The target is bacterial pyridoxine/pyridoxamine 5'-phosphate oxidase.

Target sequence: MDSIAQLRKNYTFGQLSETEVPLNPLNLFQVWFDQAVKAECPEPNSMTLATADASGNPSARIVLLKGADNAGFTFFTNYESQKGQELAARPHAALLFHWHELERQVRIKGIVERVSPAESDEYFHSRPASSRIGAWASPQSAEIPNREFLEEAEKRFTTDFGDKPPRPEHWGGYRLHPTEIEFWQGRPSRLHDRIHYQLEGSSWRIVRLAP

Starting minibinder sequence: GWDAVLELLAKLLDRINKKVPEEDKKEVKEYQAELRVIDDPYRASGGTDPDLQVNLKPLAAILKGFIKRLMRKYGDAFRDSMDRIEAIERRINQ

Modelled complex:
Amino acid sequence: MDSIAQLRKNYTFGQLSETEVPLNPLNLFQVWFDQAVKAECPEPNSMTLATADASGNPSARIVLLKGADNAGFTFFTNYESQKGQELAARPHAALLFHWHELERQVRIKGIVERVSPAESDEYFHSRPASSRIGAWASPQSAEIPNREFLEEAEKRFTTDFGDKPPRPEHWGGYRLHPTEIEFWQGRPSRLHDRIHYQLEGSSWRIVRLAP
Amino acid sequence: GWDAVLELLAKLLDRINKKVPEEDKKEVKEYQAELRVIDDPYRASGGTDPDLQVNLKPLAAILKGFIKRLMRKYGDAFRDSMDRIEAIERRINQ
């Protein structure tokens, strides 16, 4: 005997239907994320973050998803890195999840803002002390003379802070507020499912795209 | 067709259900229910509904992950189950 919630889940096992998917794409994302974990996808929270400079030249790199809810998609980084500088100039970004084992992608576009200092502090202090020292030691994206530079910086900050480093001002969180989310499901036929959510006011328009 | 793949998945889940301890039967029953949601409409159409575009790859991948967890917990008792899900995946990808 299936509940209404289980009936909604079945749109992800064999049928990805634009008439039966959840109205809120974050609910479908949660279902797909949980399934990526169950399928033992390596690093299921790994995502590509694409940004662009003021001239529109793109760059991309892997970051780790740390939160996903109705407020958006959260990750943490060095604000002074290349991605941080690009987001300061152009707060538009894309996220891509690729779960090879499920033949699935989630493609997200949206507007990025920094999370509060309190949110950044909370997450920073939840991390191992070594990771917190690393946030001080690495001037991410900047040219450095050699690896020994990093080792010396790590040693210095370990000495200076011990086991209680504060959060550096240049380290913190971003939240992407999605305006578009596409769920892509591969098929043996190569006529893949593409279900696209477009934010319109406070609700989501749902369409199927050609593969 | 999909008739054969659906039957193989149902048989595999029945075999796993008979072998797992009670604490793991809930997850098996969840997958059996998900398979029935796919299978019941497919069979009601006589297996010929062209609008029933069944893709079982995600379910097979999830079952394979579940069998990996069972093998970590219970060992070689589930090696046959792993062999069967891998064979099913190969059929799905043809």

Every structure and outcome described here is a computed prediction, not a measurement.

## Variant 1: position 65

If the starting design, our first reference, changes from G to E at position 65, predicted binding drops sharply. This glycine in helix 3 grazes the target's K38, A39 and E40, whereas the variant cannot be placed reliably on the target. Glutamate probably needs more room than is available, and its charge may repel the target's E40.

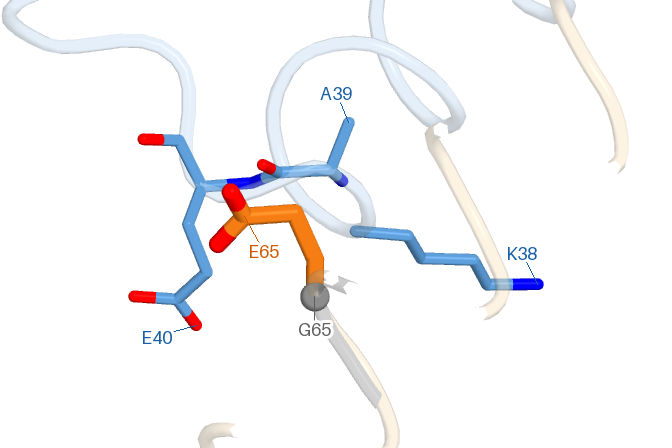
G to E at position 65, overlaid on the reference pose, with the old residue gray, the new one orange and target K38, A39 and E40 blue. The close-ups each come from a single predicted structure, whose polar contacts are dashed; a bond that most other predictions lack is treated as absent in the text.

## Variant 2: positions 34 and 69

Together, E to R at position 34 and R to K at position 69 are predicted to be strongly affinity-reducing. In the reference, E34 in helix 2 rests on target F13, while binder R69 hydrogen-bonds to the backbone of target K38 and forms a salt bridge with target E40. The variant yields no trustworthy pose, so either replacement, or both, could be responsible.

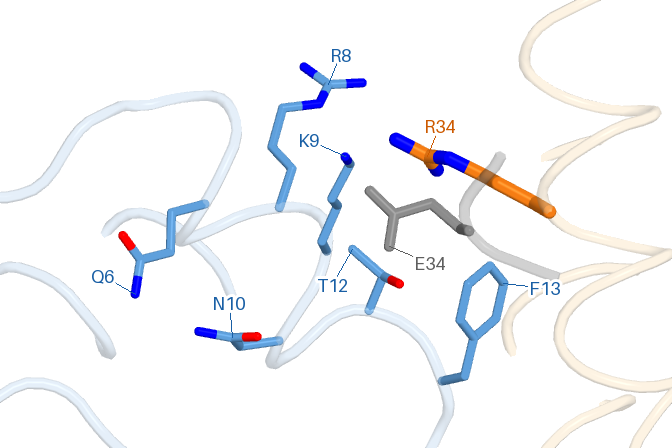
E to R at position 34, near target R8, K9 and F13.

## Variant 3: positions 55, 61 and 92

Against the reference, the variant with N to G at position 55, A to V at position 61 and I to A at position 92 ranks lower for predicted binding. Binder N55 hydrogen-bonds to the backbones of target G14 and G186; glycine loses these bonds and may loosen helix 3. The valine gains packing against target E101 and L102, while the alanine, in helix 4, gives up a faint contact with target P188. Their effects cannot be separated.

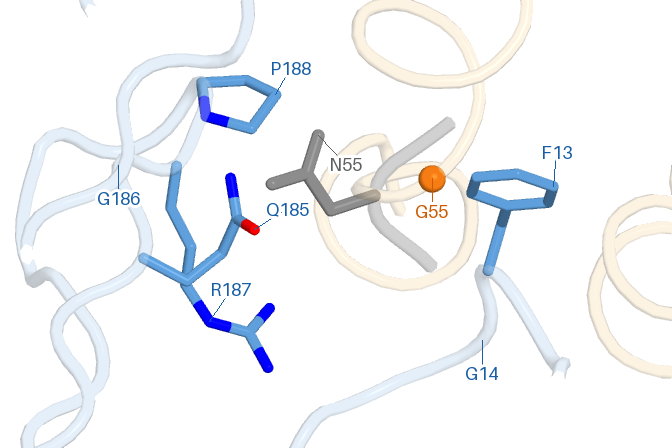
N to G at position 55, near target F13, G14 and G186.

## Variant 4: position 65

Swap G to A at position 65 and the design ends up a weaker binder in the prediction. The added methyl group presses on target A39 and E40, and the binder shifts. New packing appears elsewhere, but binder R69 loses its hydrogen bond to target K38. Since both alanine and glutamate fare poorly, this spot seems to lack room for a side chain.

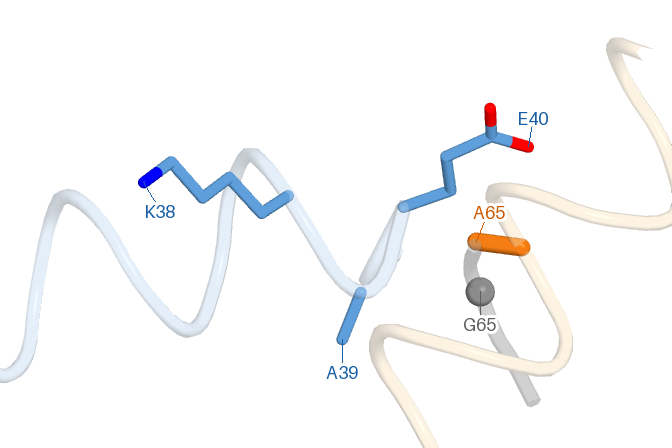
G to A at position 65, facing target K38, A39 and E40.

## Variant 5: position 37

If V to E at position 37 is applied, predicted binding stays about flat. Neither side chain makes a lasting target contact from this spot in helix 2, which fits the outcome. The starting design remains the reference.

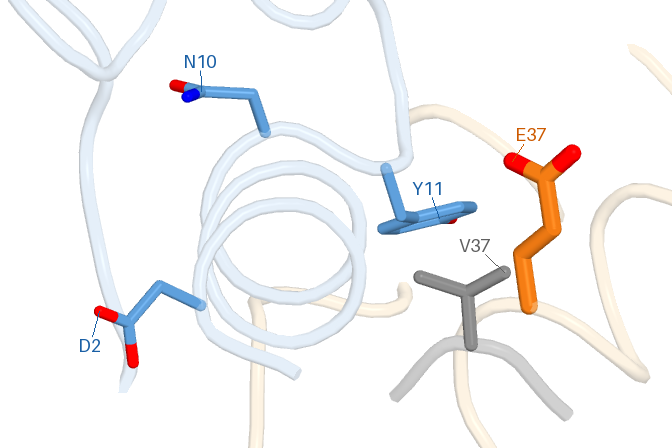
V to E at position 37, with target D2, N10 and Y11.

## Variant 6: position 50

The replacement P to E at position 50 is predicted to be roughly affinity-neutral. Proline, early in helix 3, has no stable partner on the target. Glutamate lies against target R187 and P188, forms a salt bridge with that arginine and hydrogen-bonds to target S189. Elsewhere, other contacts form, but binder P58 leaves target R104. Attractive new contacts do not guarantee a net gain, and the reference is unchanged.

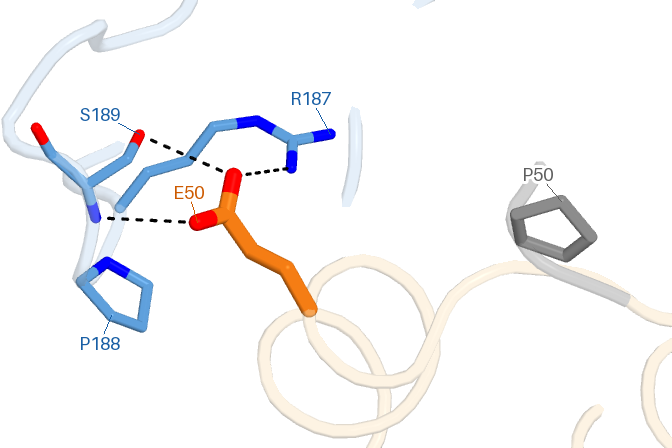
P to E at position 50 beside target R187, P188 and S189, with the old binder overlaid on the new pose.

## Variant 7: positions 28, 50 and 66

Compared with the reference, the variant combining V to A at position 28, P to E at position 50 and F to L at position 66 ranks higher for predicted binding. It becomes the new reference.

Binder E50 again engages the target loop from R187 to S189. Position 28 has no regular target contact before or after, and position 66 only brushes target K38 either way. Because E50 alone is neutral, the gain apparently needs at least one companion replacement, though the contacts do not show why.

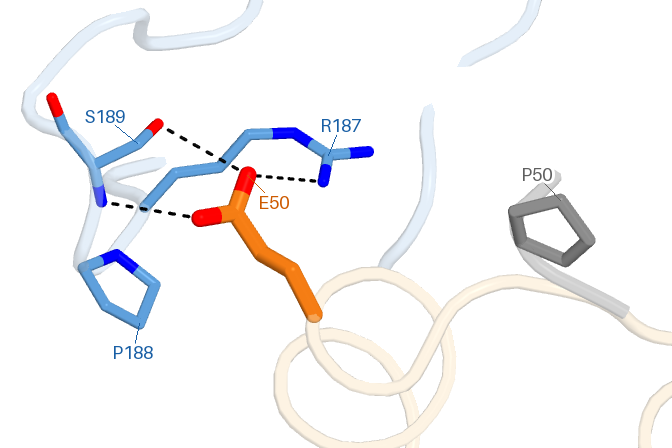
P to E at position 50, with target R187, P188 and S189 and the earlier binder superimposed on the new pose.

## Variant 8: positions 41, 61 and 66

Swap P to G at position 41, A to S at position 61 and L to I at position 66, and the expected result is a weaker binder. Loop position 41 still has no steady target contact, serine skims target A39 and L102 much as alanine does, and isoleucine loses a light touch on target K38. These small differences explain little. A floppier loop or a less stable helix 3 is one possible cause.

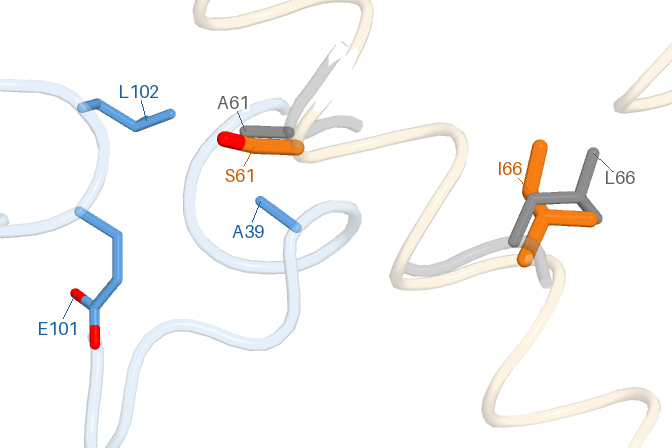
A to S at position 61 and L to I at position 66, with target A39, E101 and L102.

## Variant 9: positions 37 and 54

If V to I at position 37 and V to A at position 54 are applied, modelled binding falls steeply. Binder V54 nestles against target G14, Q185 and R187, whereas the smaller alanine only grazes target F13 and G14. Isoleucine gains contact with target K9. Lost packing at position 54 is the likelier cause, although that replacement is not tested alone.

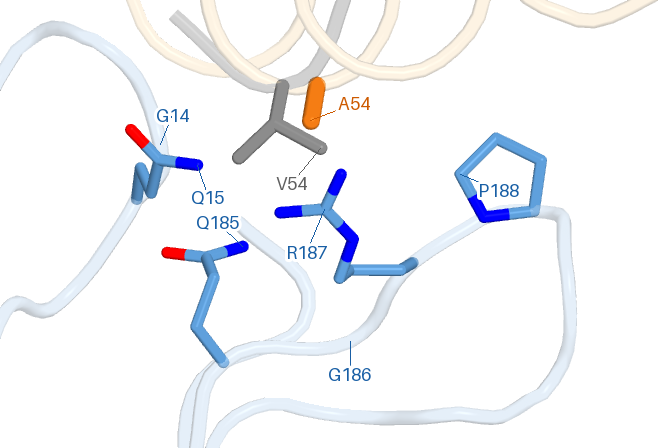
V to A at position 54, among target G14, Q185 and R187.

## Variant 10: positions 50 and 53

The pairing of E to P at position 50 with Q to S at position 53 is computed to be affinity-reducing. Restoring proline removes the salt bridge to target R187 and the hydrogen bonds to target S189. The short serine scarcely reaches target P188, where glutamine rests. Binder P58 regains target R104, but this apparently does not offset the looser hold on the loop.

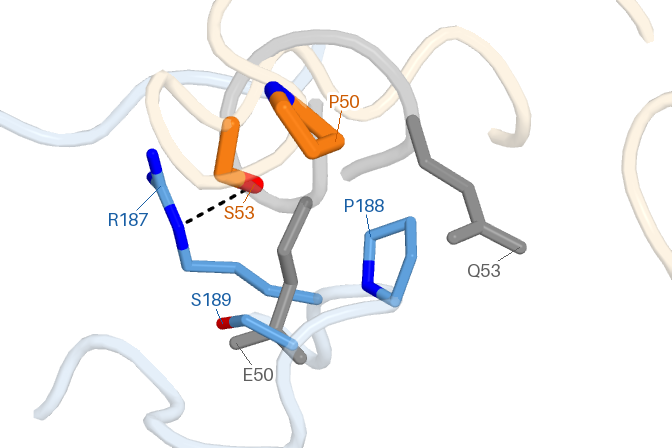
E to P at position 50 and Q to S at position 53 near target R187, P188 and S189, with the old binder overlaid on the new pose.

## Variant 11: positions 38 and 58

Benchmarked against the reference, the variant with I to L at position 38 and P to V at position 58 ranks higher for predicted binding. Both replacements pass into the new reference. Neither residue at position 38 holds a target contact in this comparison. Valine keeps proline's contact with target F13 and adds target R104. It also restores a backbone NH within helix 3, which may steady the helix, though a contribution from leucine cannot be excluded.

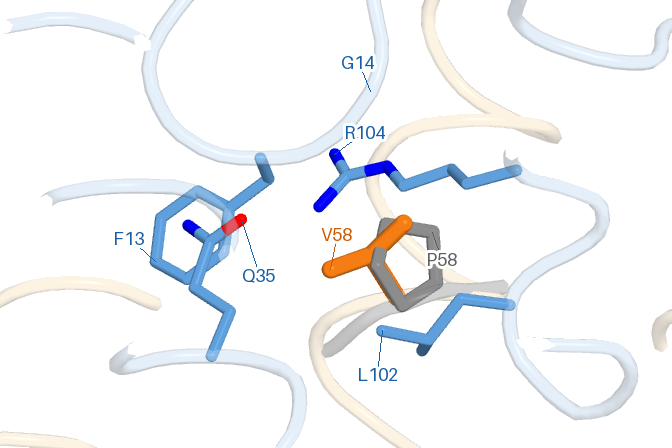
P to V at position 58, near target F13, L102 and R104.

## Variant 12: position 51

Swap D to F at position 51 and the design is expected to bind much like the reference. Aspartate touches target Q15 and forms a salt bridge with target R187. Phenylalanine gives up that bridge and lies across target G14 and Q15. The added packing may balance the lost polar contacts, and the replacement is not kept.

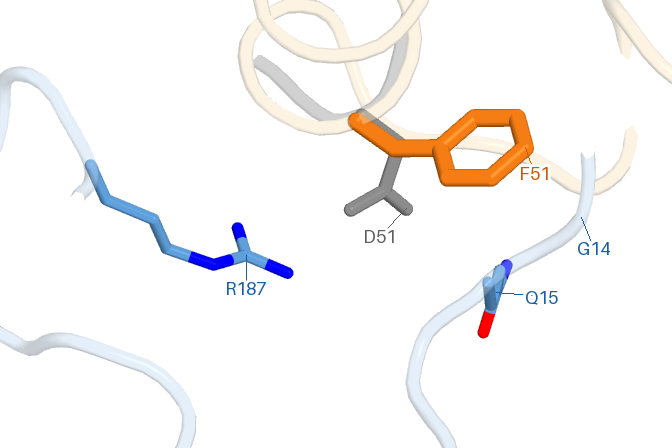
D to F at position 51, beside target G14, Q15 and R187.

## Variant 13: positions 34 and 59

If the binder takes E to I at position 34 and L to E at position 59, predicted binding goes down by a large margin. Both original side chains lean on target F13. In a shifted pose, isoleucine instead meets target A5 and R8, and glutamate forms a salt bridge with that arginine. Binder V58 also loses target F13, suggesting that a new charge pair is a poor trade for packing around this aromatic ring.

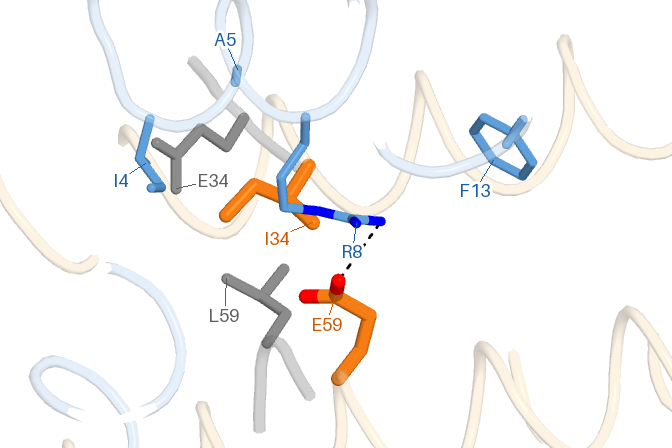
E to I at position 34 and L to E at position 59, with target A5, R8 and F13.

## Variant 14: positions 50, 57 and 66

The combination of E to K at position 50, K to E at position 57 and L to I at position 66 is predicted to be severely affinity-reducing. Binder K50 still touches target S189 but loses the hydrogen bonds there and the salt bridge to target R187. At position 57, a salt bridge with target E103 becomes a meeting of negative charges. Position 66 still brushes target K38. The charge reversals are plausible causes, but neither is isolated.

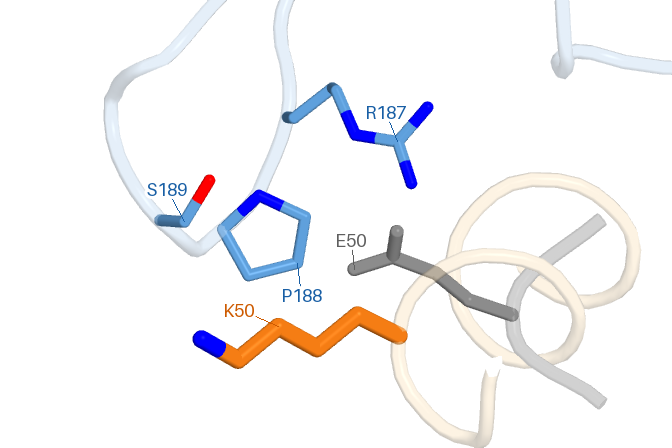
E to K at position 50, facing target R187, P188 and S189.

## Variant 15: position 34

Set against the reference, the variant with E to S at position 34 ranks far lower for predicted binding. Both residues touch target F13, so the contacts do not explain the drop. Glutamate's length or negative charge may matter, which would also fit the results for variants carrying arginine or isoleucine here.

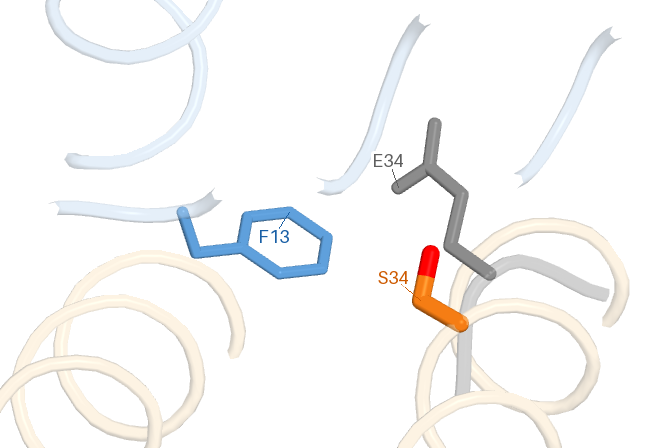
E to S at position 34, next to target F13.

## Variant 16: position 37

Swap V to E at position 37 in the current reference and the prediction is a stronger binder, which becomes the new reference. Neither residue has a consistent target partner, and binder N55 loses a hydrogen bond to the backbone of target Q15, so the contacts leave the gain unexplained. The same replacement is neutral in the starting design, a reminder that an effect can depend on the surrounding sequence.

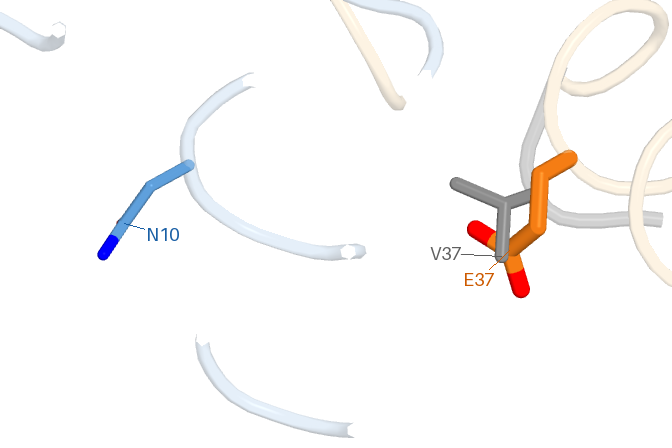
V to E at position 37, with target N10.

## Variant 17: position 55

If N to F at position 55 is applied, computed binding goes down. Asparagine sits against target F13 in this reference, and phenylalanine reaches target T12 as well, to no benefit. Given the earlier variant carrying glycine, a modest polar side chain may suit this spot better than either extreme of size.

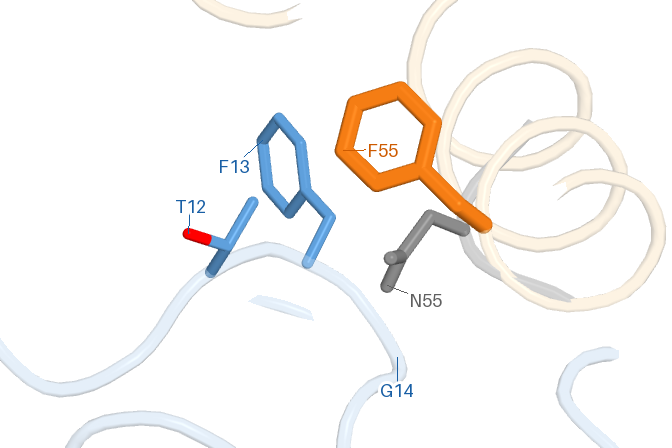
N to F at position 55, beside target T12, F13 and G14.

## Variant 18: positions 61 and 72

Taken together, A to M at position 61 and R to K at position 72 are predicted to be strongly affinity-reducing. Alanine only skims target A39 and L102, while methionine presses against target E101 and L102. Lysine loses arginine's salt bridge to target E40, and the binder shifts. Crowding, the missing bridge or both could be responsible.

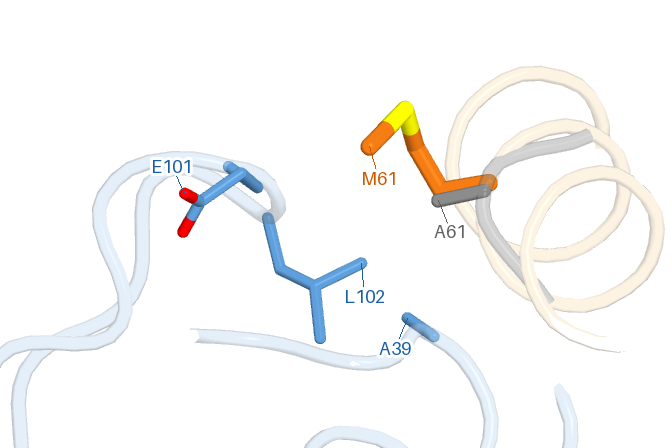
A to M at position 61, near target A39, E101 and L102.

## What this target wants from a binder

The best design overall is variant 16, which has a confidently modelled interface and ranks far above the start for predicted binding. It carries V to A at position 28, V to E at position 37, I to L at position 38, P to E at position 50, P to V at position 58 and F to L at position 66.

Final sequence: GWDAVLELLAKLLDRINKKVPEEDKKEAKEYQAELRELDDPYRASGGTDEDLQVNLKVLAAILKGLIKRLMRKYGDAFRDSMDRIEAIERRINQ

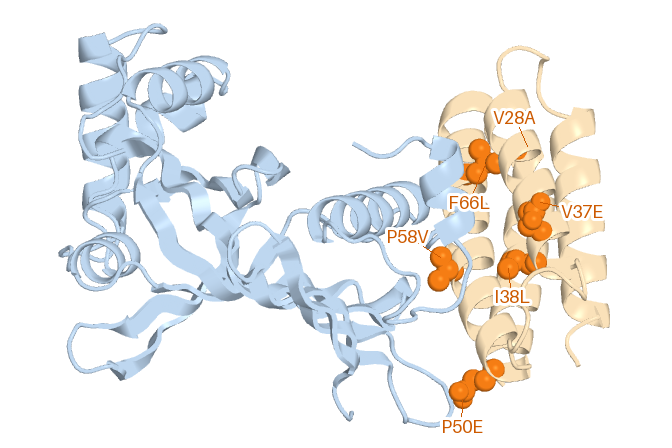
The whole final complex, with the target pale blue, the binder pale orange and side chains that differ from the start as orange spheres.

The predictions favor a binder that surrounds target F13, here with hydrophobic L38, V58 and L59 and polar N55 and E34. In the final model, binder E34 also forms a salt bridge with target R8, which may explain its sensitivity to replacement.

Helix 3 carries most of the interface. Its early turns hold the target's Q185 to S189 stretch through acidic E50 and packing from Q53 and V54, while binder D51 appears more replaceable. Further along, binder K57 supplies a positive charge for target E103, and binder I62 offers nonpolar packing to target Q35 and K38. Arginines at binder positions 69 and 72 pair with target E40.

The predictions also favor glycine at binder position 65 and alanine at 61, and support keeping the binder's A28, E37 and L66, although contacts do not establish their roles. They argue against adding bulk at positions 55, 61 or 65, shortening 34 or 54, reversing the charges at 50 and 57, exchanging the arginines at 69 and 72 for lysine, or putting a charge at 59. Of these cautions, those at positions 34, 55 and 65 are the firmest, because they rest on single replacements.